# Editing a minibinder against an HTH MarR-type domain-containing protein from Bacillota

Target sequence: MDNEALFHKFVTFTTAVHEVTHELTKDIKPDDITPVQYSILEYIAVSQPVTLSQISDCKHISMPNTSRELKKLTEKNLCEKFNVAEDRRKQLIRLSEAGQTMMDGAFQRIGRRFLERIKDASSEELEDIQRALDVLQSKVFYGE

Starting binder: SSRREEIADRFTDLYYRLAEKIPKASGAEQRKLFRLFLQFDSARYGFEYRGYDADDEDYLDDKFALLGKVERAL

Modelled complex:
């Protein structure tokens, strides 16, 4: 497969990822949280502890808008800031206990939906999926 | 809104232009365009599928800024 054909296959793959991810995650967000706020919570849940700039970069939201949403999430007791012992001015962000409980519940529901989609996969097929994910992470998504 | 529709149309146009250009580029240019494609595709997913509130003008401005960044790279 040449490089052009491989890239077009990757584009097709990313489109399928978006469709599937949407189906796995729809209707899980609580009504009292905005979609942007929920997206930030999802990122913190998988990557915590994080900085404000990491959130801004990941979500493609300006620093002022990110700061505004984080303040709202903190006021809702879903996130909290803390300092590392080595640098009291460096603030990191993590989920609060309530935020962690919310996101654990959401991910559990997403996980059940995912397992239903692959319920008929053989042990060999599951290992193939794992190898494919490992290769993609190391060769496509880690690279700068 | 018409701003949301404009953003969606520009996401689609620039997505295909990036996808066409990347395999024809090489070296540092190709790596730069690919990093931008990943950022752009992630933002498009958030806008189109996650229901990022397109009626909030501040977030529409962020999307216009990203669209401009991609246009300048092309």
């Amino acid at each position: 497969m040449d490089n052009e054909a491989l890239f077009h296959k990757f584009v097709t793959f990313t489109t399928a990822v978006h469709e599937v991810t949407h189906e796995l995650t729809k209707d899980i967000k609580p009504d009292d949280i905005t979609p942007v706020q929920y997206s930030i919570l999802e990122y913190i849940a998988v990557s915590q502890p994080v900085t404000l700039s990491q959130i801004s970069d990941c979500k493609h939201i300006s620093m002022p808008n990110t700061s505004r949403e984080l303040k709202k999430l903190t006021e809702k007791n879903l996130c909290e800031k803390f300092n590392v012992a080595e640098d009291r001015r460096k603030q990191l962000i993590r989920l609060s206990e309530a935020g962690q409980t919310m996101m654990d519940g959401a991910f559990q529901r997403i996980g059940r939906r995912f397992l239903e989609r692959i319920k008929d996969a053989s042990s060999e097929e599951l290992e193939d999926i794992q190898r494919a994910l490992d290769v993609l992470q190391s060769k496509v998504f880690y690279g700068e | 809104s018409s701003r949301r529709e404009e953003i969606a149309d520009r996401f689609t146009d620039l997505y295909y232009r990036l996808a066409e250009k990347i395999p024809k580029a090489s070296g540092a240019e190709q790596r730069k365009l690919f990093r931008l494609f990943l950022q752009f595709d992630s933002a498009r997913y958030g806008f189109e599928y996650r229901g990022y509130d397109a009626d909030d003008e501040d977030y529409l401005d962020d999307k216009f800024a990203l669209l401009g960044k991609v246009e300048r790279a092309l």

All structures here are computer models, and every effect on binding is predicted from them rather than measured.

## Q39E and D41F

With Q39E and D41F in binder helix 2, the modelled interaction gets weaker. Binder D41 hydrogen-bonds to target H18, whereas phenylalanine can only pack against it and target T14. Binder E39 still touches target H60 but lacks the backbone hydrogen bond of Q39. Either loss could be responsible, and the starting design remains the template.

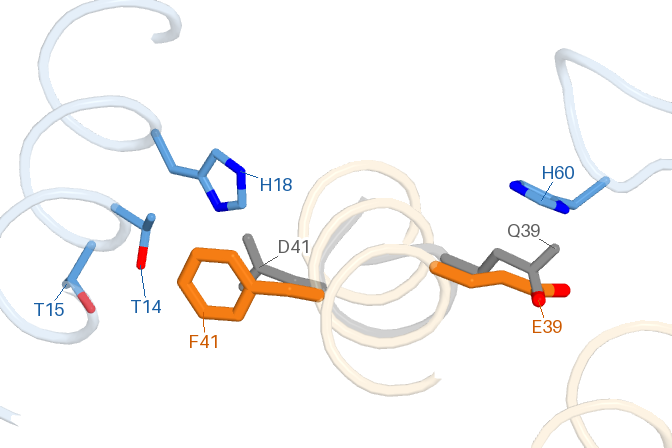
D41F and Q39E near target T14, T15, H18 and H60, with old side chains gray, new ones orange and target residues blue. Here and below, any dashes link polar atoms that lie close in one sampled model; the text goes by what most predictions agree on, which may be fewer bonds.

## R31Y and D62N

R31Y and D62N make the modelled interaction much weaker, and the variant has no reliable pose. In the template, binder R31 has no stable contact, while D62 in helix 3 packs against target I61 and hydrogen-bonds to target S62 and N65. Removing its charge may upset this network, although the tyrosine could also contribute.

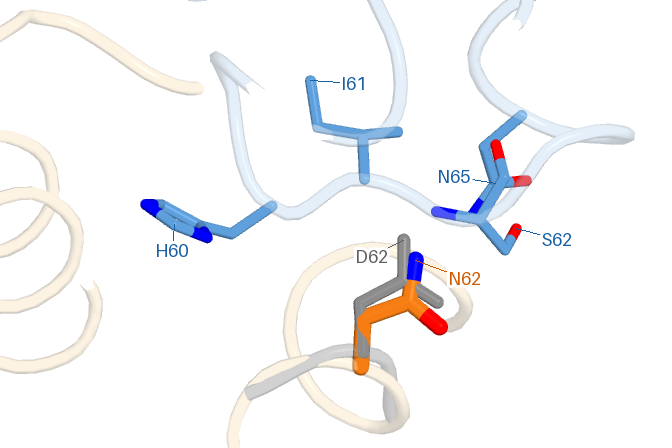
D62N, with the variant laid onto the earlier pose, near target H60, I61, S62 and N65.

## K63Q and L66F

The modelled interaction gets stronger with K63Q and L66F, both in helix 3. Binder L66 has no lasting contact, but the larger phenylalanine reaches target H60. Glutamine at 63 only grazes that histidine and removes a positive charge from near target K59, which may ease repulsion. The credit cannot be divided, and both edits enter the template.

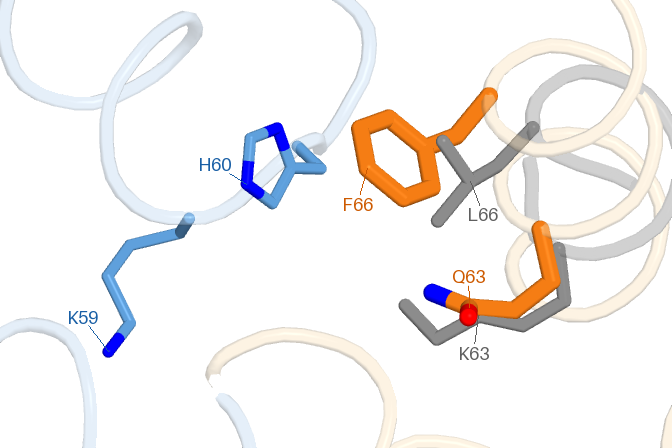
K63Q and L66F beside target K59 and H60.

## P23M and D58Q

Combining P23M with D58Q weakens the modelled interaction. Binder P23, in helix 1, lies against target E4 and F7, and methionine keeps only the E4 contact. In helix 3, binder Q58 trades a salt bridge with target R68 for a hydrogen bond and adds contacts with target N65. These apparently fail to compensate, and neither edit is kept.

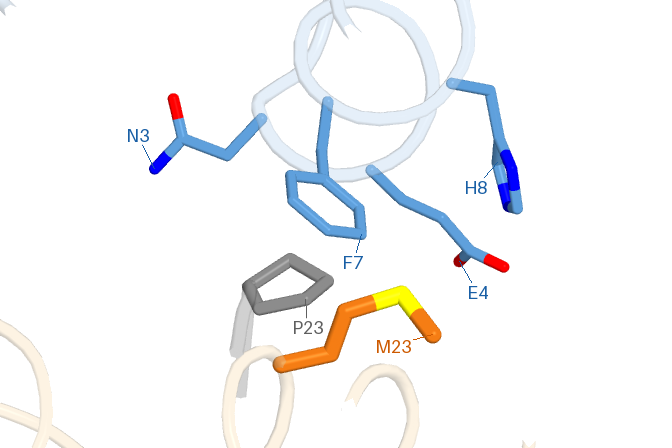
P23M near target N3, E4, F7 and H8.

## P23L and R31L

P23L with R31L gives a weaker modelled interaction. Binder L23 retains proline's contacts with target E4 and F7, and L31, like the arginine, only brushes the target's C-terminal end. Binder R35 gains a hydrogen bond to the backbone of target G143, but binder F34 loses target V140. That lost packing, or the loss of proline's rigidity, may explain the decline.

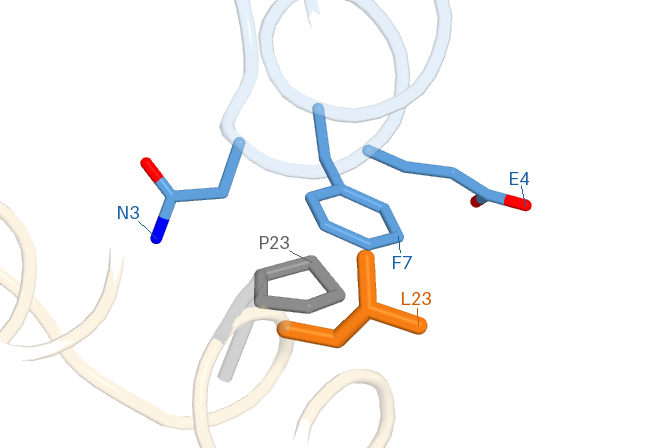
P23L near target N3, E4 and F7, with the old binder laid onto the new pose.

## Q39R and D58A

Q39R and D58A leave the modelled interaction essentially unchanged. Binder R39 forms a salt bridge with target D57 and a backbone hydrogen bond to target H60, while alanine at 58 gives up the salt bridge with target R68. The changes may cancel, or neither bridge may matter much. The template stays as it is.

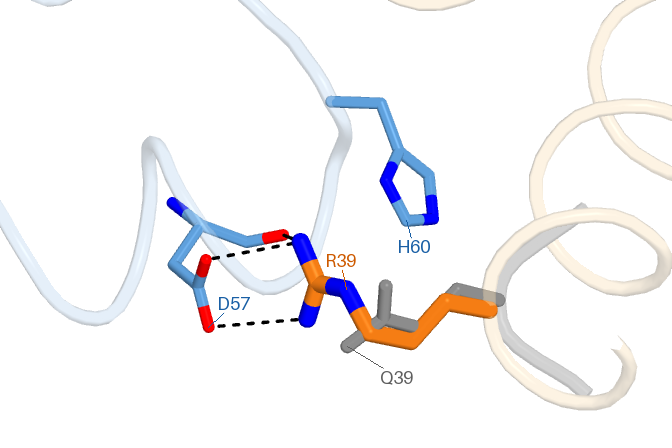
Q39R beside target D57 and H60.

## A19V

A19V, in helix 1, strengthens the modelled interaction. The binder's alanine scarcely reaches target F7 and H8, whereas valine packs against target F7 and V11. Its branched side chain probably fills space on this hydrophobic face, outweighing binder Y15's lost contact with target V11. The gain belongs to this single edit, which joins the template.

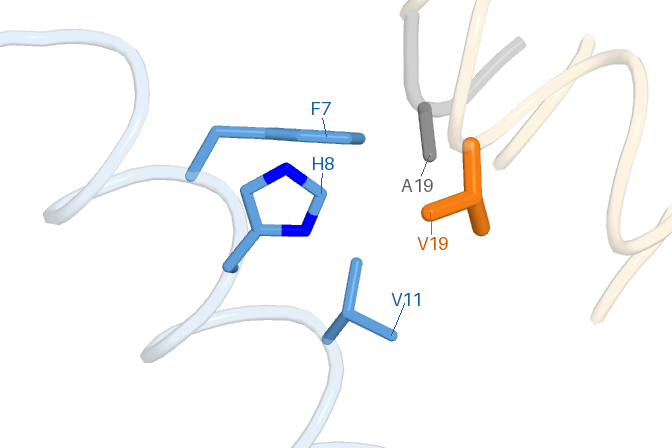
A19V near target F7, H8 and V11.

## F34Y and F37L

Under F34Y and F37L, the modelled interaction becomes far weaker. Binder F34, in helix 2, sits among target F7, F10 and V140, but tyrosine holds only F7. A polar hydroxyl probably fits poorly in such a nonpolar cluster. Binder L37 packs on target F7 where phenylalanine only skims target F10 and V11, so its share of the loss is unclear.

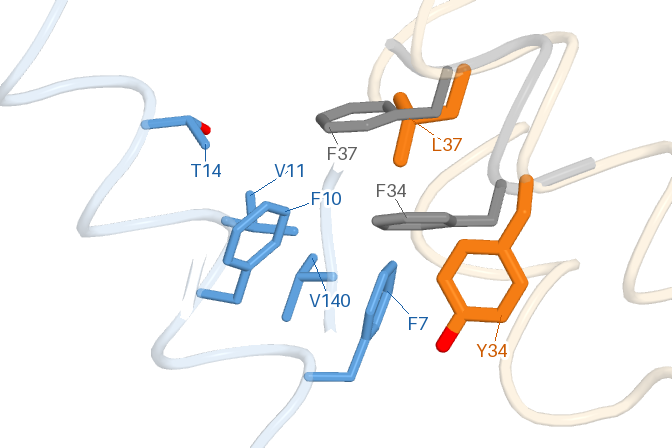
F34Y and F37L among target F7, F10, V11, T14 and V140.

## F34S and Y49Q

F34S and Y49Q together produce a much weaker modelled interaction. Serine is too short to keep any of binder F34's hydrophobic contacts. Further along helix 2, binder Q49 replaces tyrosine's packing on target H18 and H22 with a hydrogen bond to H22, and binder R50 loses its salt bridge with target E42. Removing either ring could be costly, and the template keeps both.

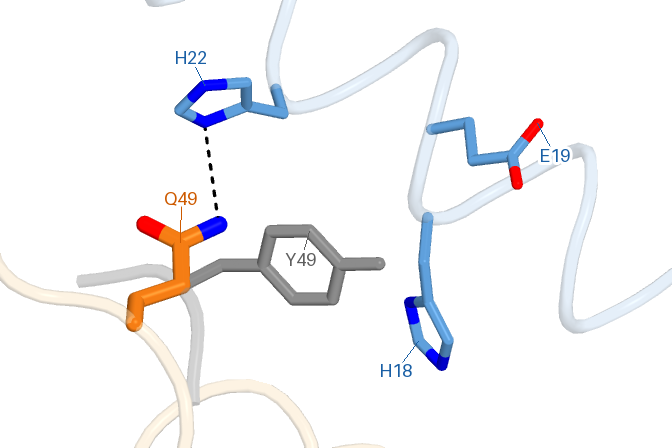
Y49Q near target H18, E19 and H22.

## Y45F and F66L

The modelled interaction holds about steady with Y45F and F66L. Binder F45 still packs on target H18 and T21, though without tyrosine's hydrogen bond to the backbone of target H22. Binder L66 loses touch with target H60, while binder S42 gains a hydrogen bond to it. Neither the hydroxyl at 45 nor the ring at 66 seems essential, but the template is unchanged.

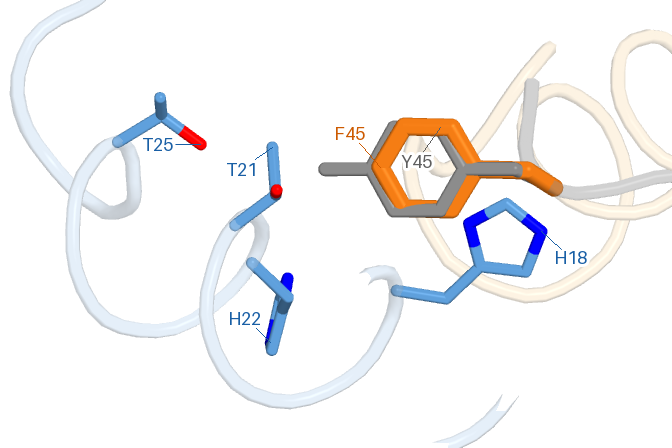
Y45F near target H18, T21, H22 and T25.

## F66P

F66P sharply weakens the modelled interaction. The binder's contact from position 66 to target H60 disappears, but leucine loses it too at little apparent cost. More likely proline, which cannot donate a backbone hydrogen bond, distorts helix 3. Consistent with this, binder D58 in the same helix loses its packing on target N65 and its salt bridge with target R68.

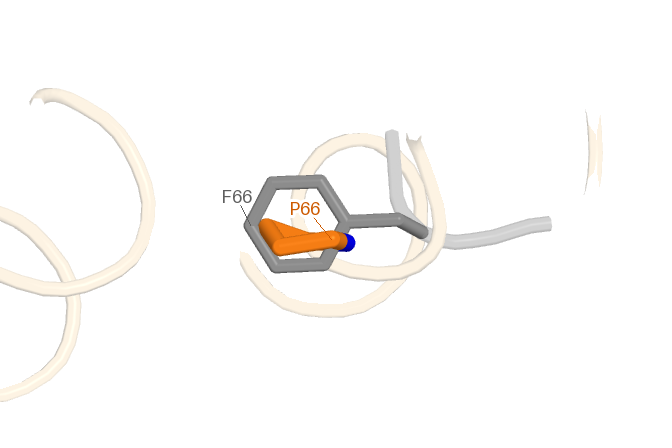
F66P, with the old binder laid onto the new pose and no target residue close enough to draw.

## P23L and D41T

Pairing P23L with D41T leaves the modelled interaction far weaker. Binder L23 again touches target E4 and F7, but binder V19 loses target V11. Threonine at 41 hardly reaches target H18 and loses aspartate's hydrogen bond, as phenylalanine does. This suggests that the histidine favors a well-placed carboxylate, although neither edit is tested alone.

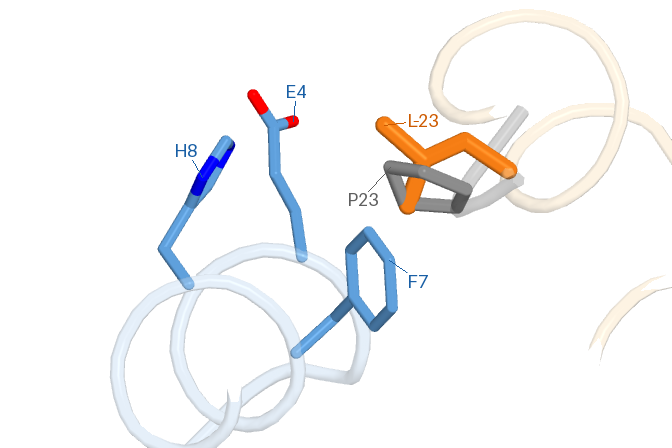
P23L beside target E4, F7 and H8.

## I22V and Y52Q

I22V and Y52Q yield a stronger modelled interaction. Binder V22 keeps isoleucine's contact with target F7, and binder F37 now packs on target F7 and V11, perhaps because the smaller residue lets the helices settle. In the loop after helix 2, binder Q52 preserves the packing on target P35 and V36, and its amide hydrogen-bonds to target S39. Either edit may drive the gain, and both pass into the template.

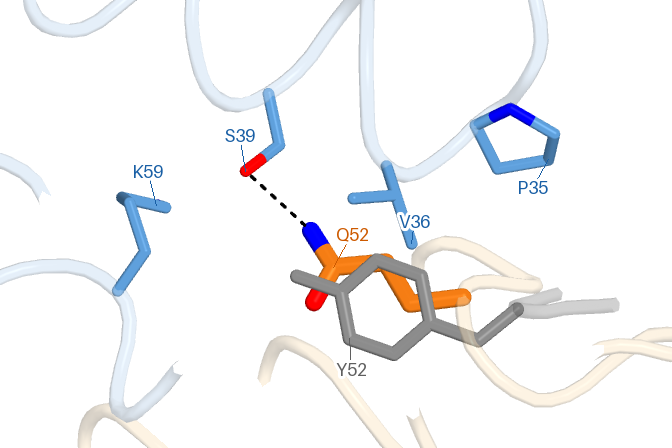
Y52Q near target P35, V36, S39 and K59.

## Y45F

On its own, Y45F makes no appreciable difference to the modelled interaction and is not adopted. Both rings pack on target H18 and T21, and in this template binder Y45 already lacks its hydrogen bond to target H22. The ring therefore appears to be the useful part.

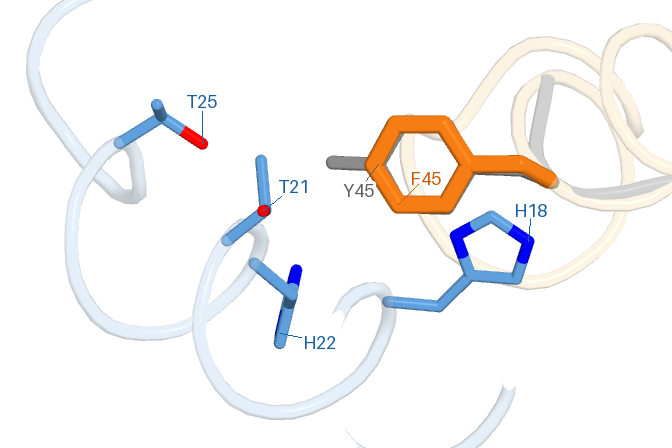
Y45F beside target H18, T21, H22 and T25.

## D55L

After D55L, the modelled interaction stays about the same. Neither side chain at this binder loop position makes a persistent target contact, so leucine has no evident surface to bury against. Binder Q39, A43 and Q63 lose contacts with target H60 without a clear penalty. The template retains aspartate.

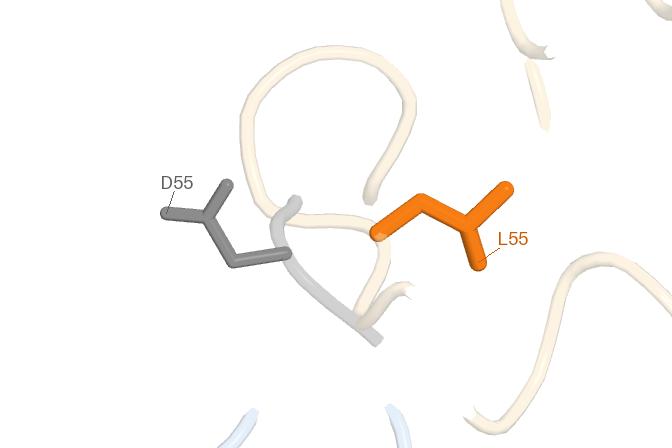
D55L, with the old binder laid onto the new pose and no target residue near enough to show.

## Y49R

Y49R makes the modelled interaction weaker. Binder Y49 lies across target H18, E19 and H22, whereas arginine abandons them and hydrogen-bonds to target T25. As in the glutamine variant, binder R50 loses its salt bridge with target E42. A flexible polar side chain seems a poor substitute for a flat ring against these histidines.

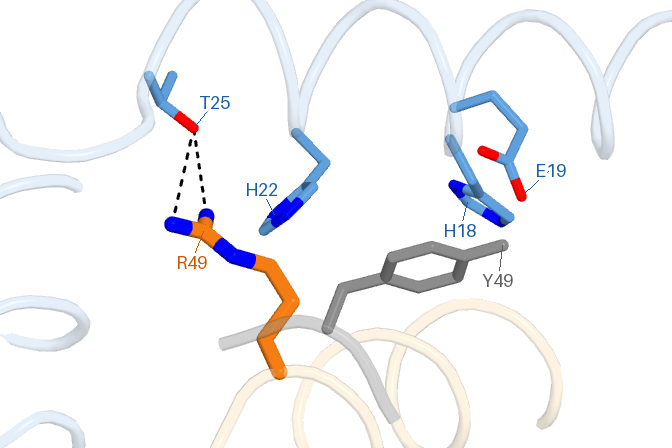
Y49R near target H18, E19, H22 and T25.

## Y45F and Q52E

With Y45F and Q52E, the modelled interaction is little changed, and neither edit is kept. Binder F45 packs as before. Binder E52 stays against target P35 but loses target V36 and the hydrogen bond to target S39, while binder Y59 gains contacts with target N65 and E69. Those gains may compensate, or the bond to S39 may be dispensable.

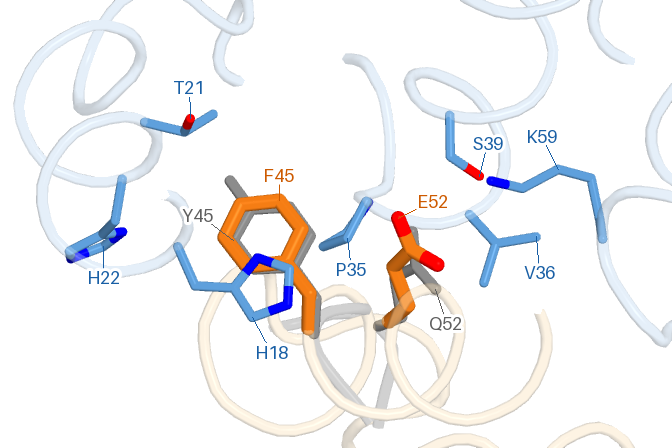
Y45F and Q52E with target H18, T21, H22, P35, V36, S39 and K59.

## The final design and the target's preferences

The best design carries A19V, I22V, Y52Q, K63Q and L66F. Its modelled interaction is far stronger than that of the starting binder, and its interface is predicted with confidence.

Final binder: SSRREEIADRFTDLYYRLVEKVPKASGAEQRKLFRLFLQFDSARYGFEYRGQDADDEDYLDDQFAFLGKVERAL

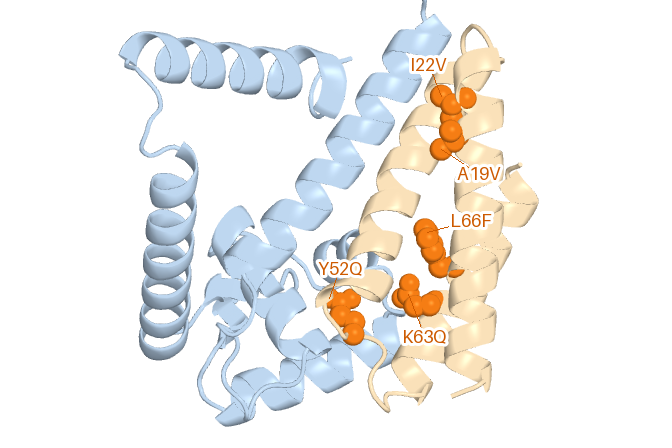
The final complex, with the target pale blue, the binder pale orange and side chains that differ from the start as orange spheres.

The predictions favor close nonpolar packing over target F7, F10, V11, V140 and F141, supplied by binder V19, V22, P23, F34, F37 and L38. Valine in place of alanine at 19 is the only gain traced to a single edit. Every variant replacing binder P23 or F34 is predicted to be weaker, though each carries a second edit.

Around target H18, T21 and H22, the models favor aspartate at binder position 41, either tyrosine or phenylalanine at 45, and tyrosine at 49. Glutamine at binder 52 suits target P35, V36 and S39, and glutamate is tolerated there. Binder D62, bonded to target S62 and N65, appears worth preserving on the evidence of one paired edit, while positions 55 and 66 accept leucine.

The predictions argue against polar side chains at binder position 34, loss of the carboxylate at 41 or the ring at 49, and proline at 66 within helix 3.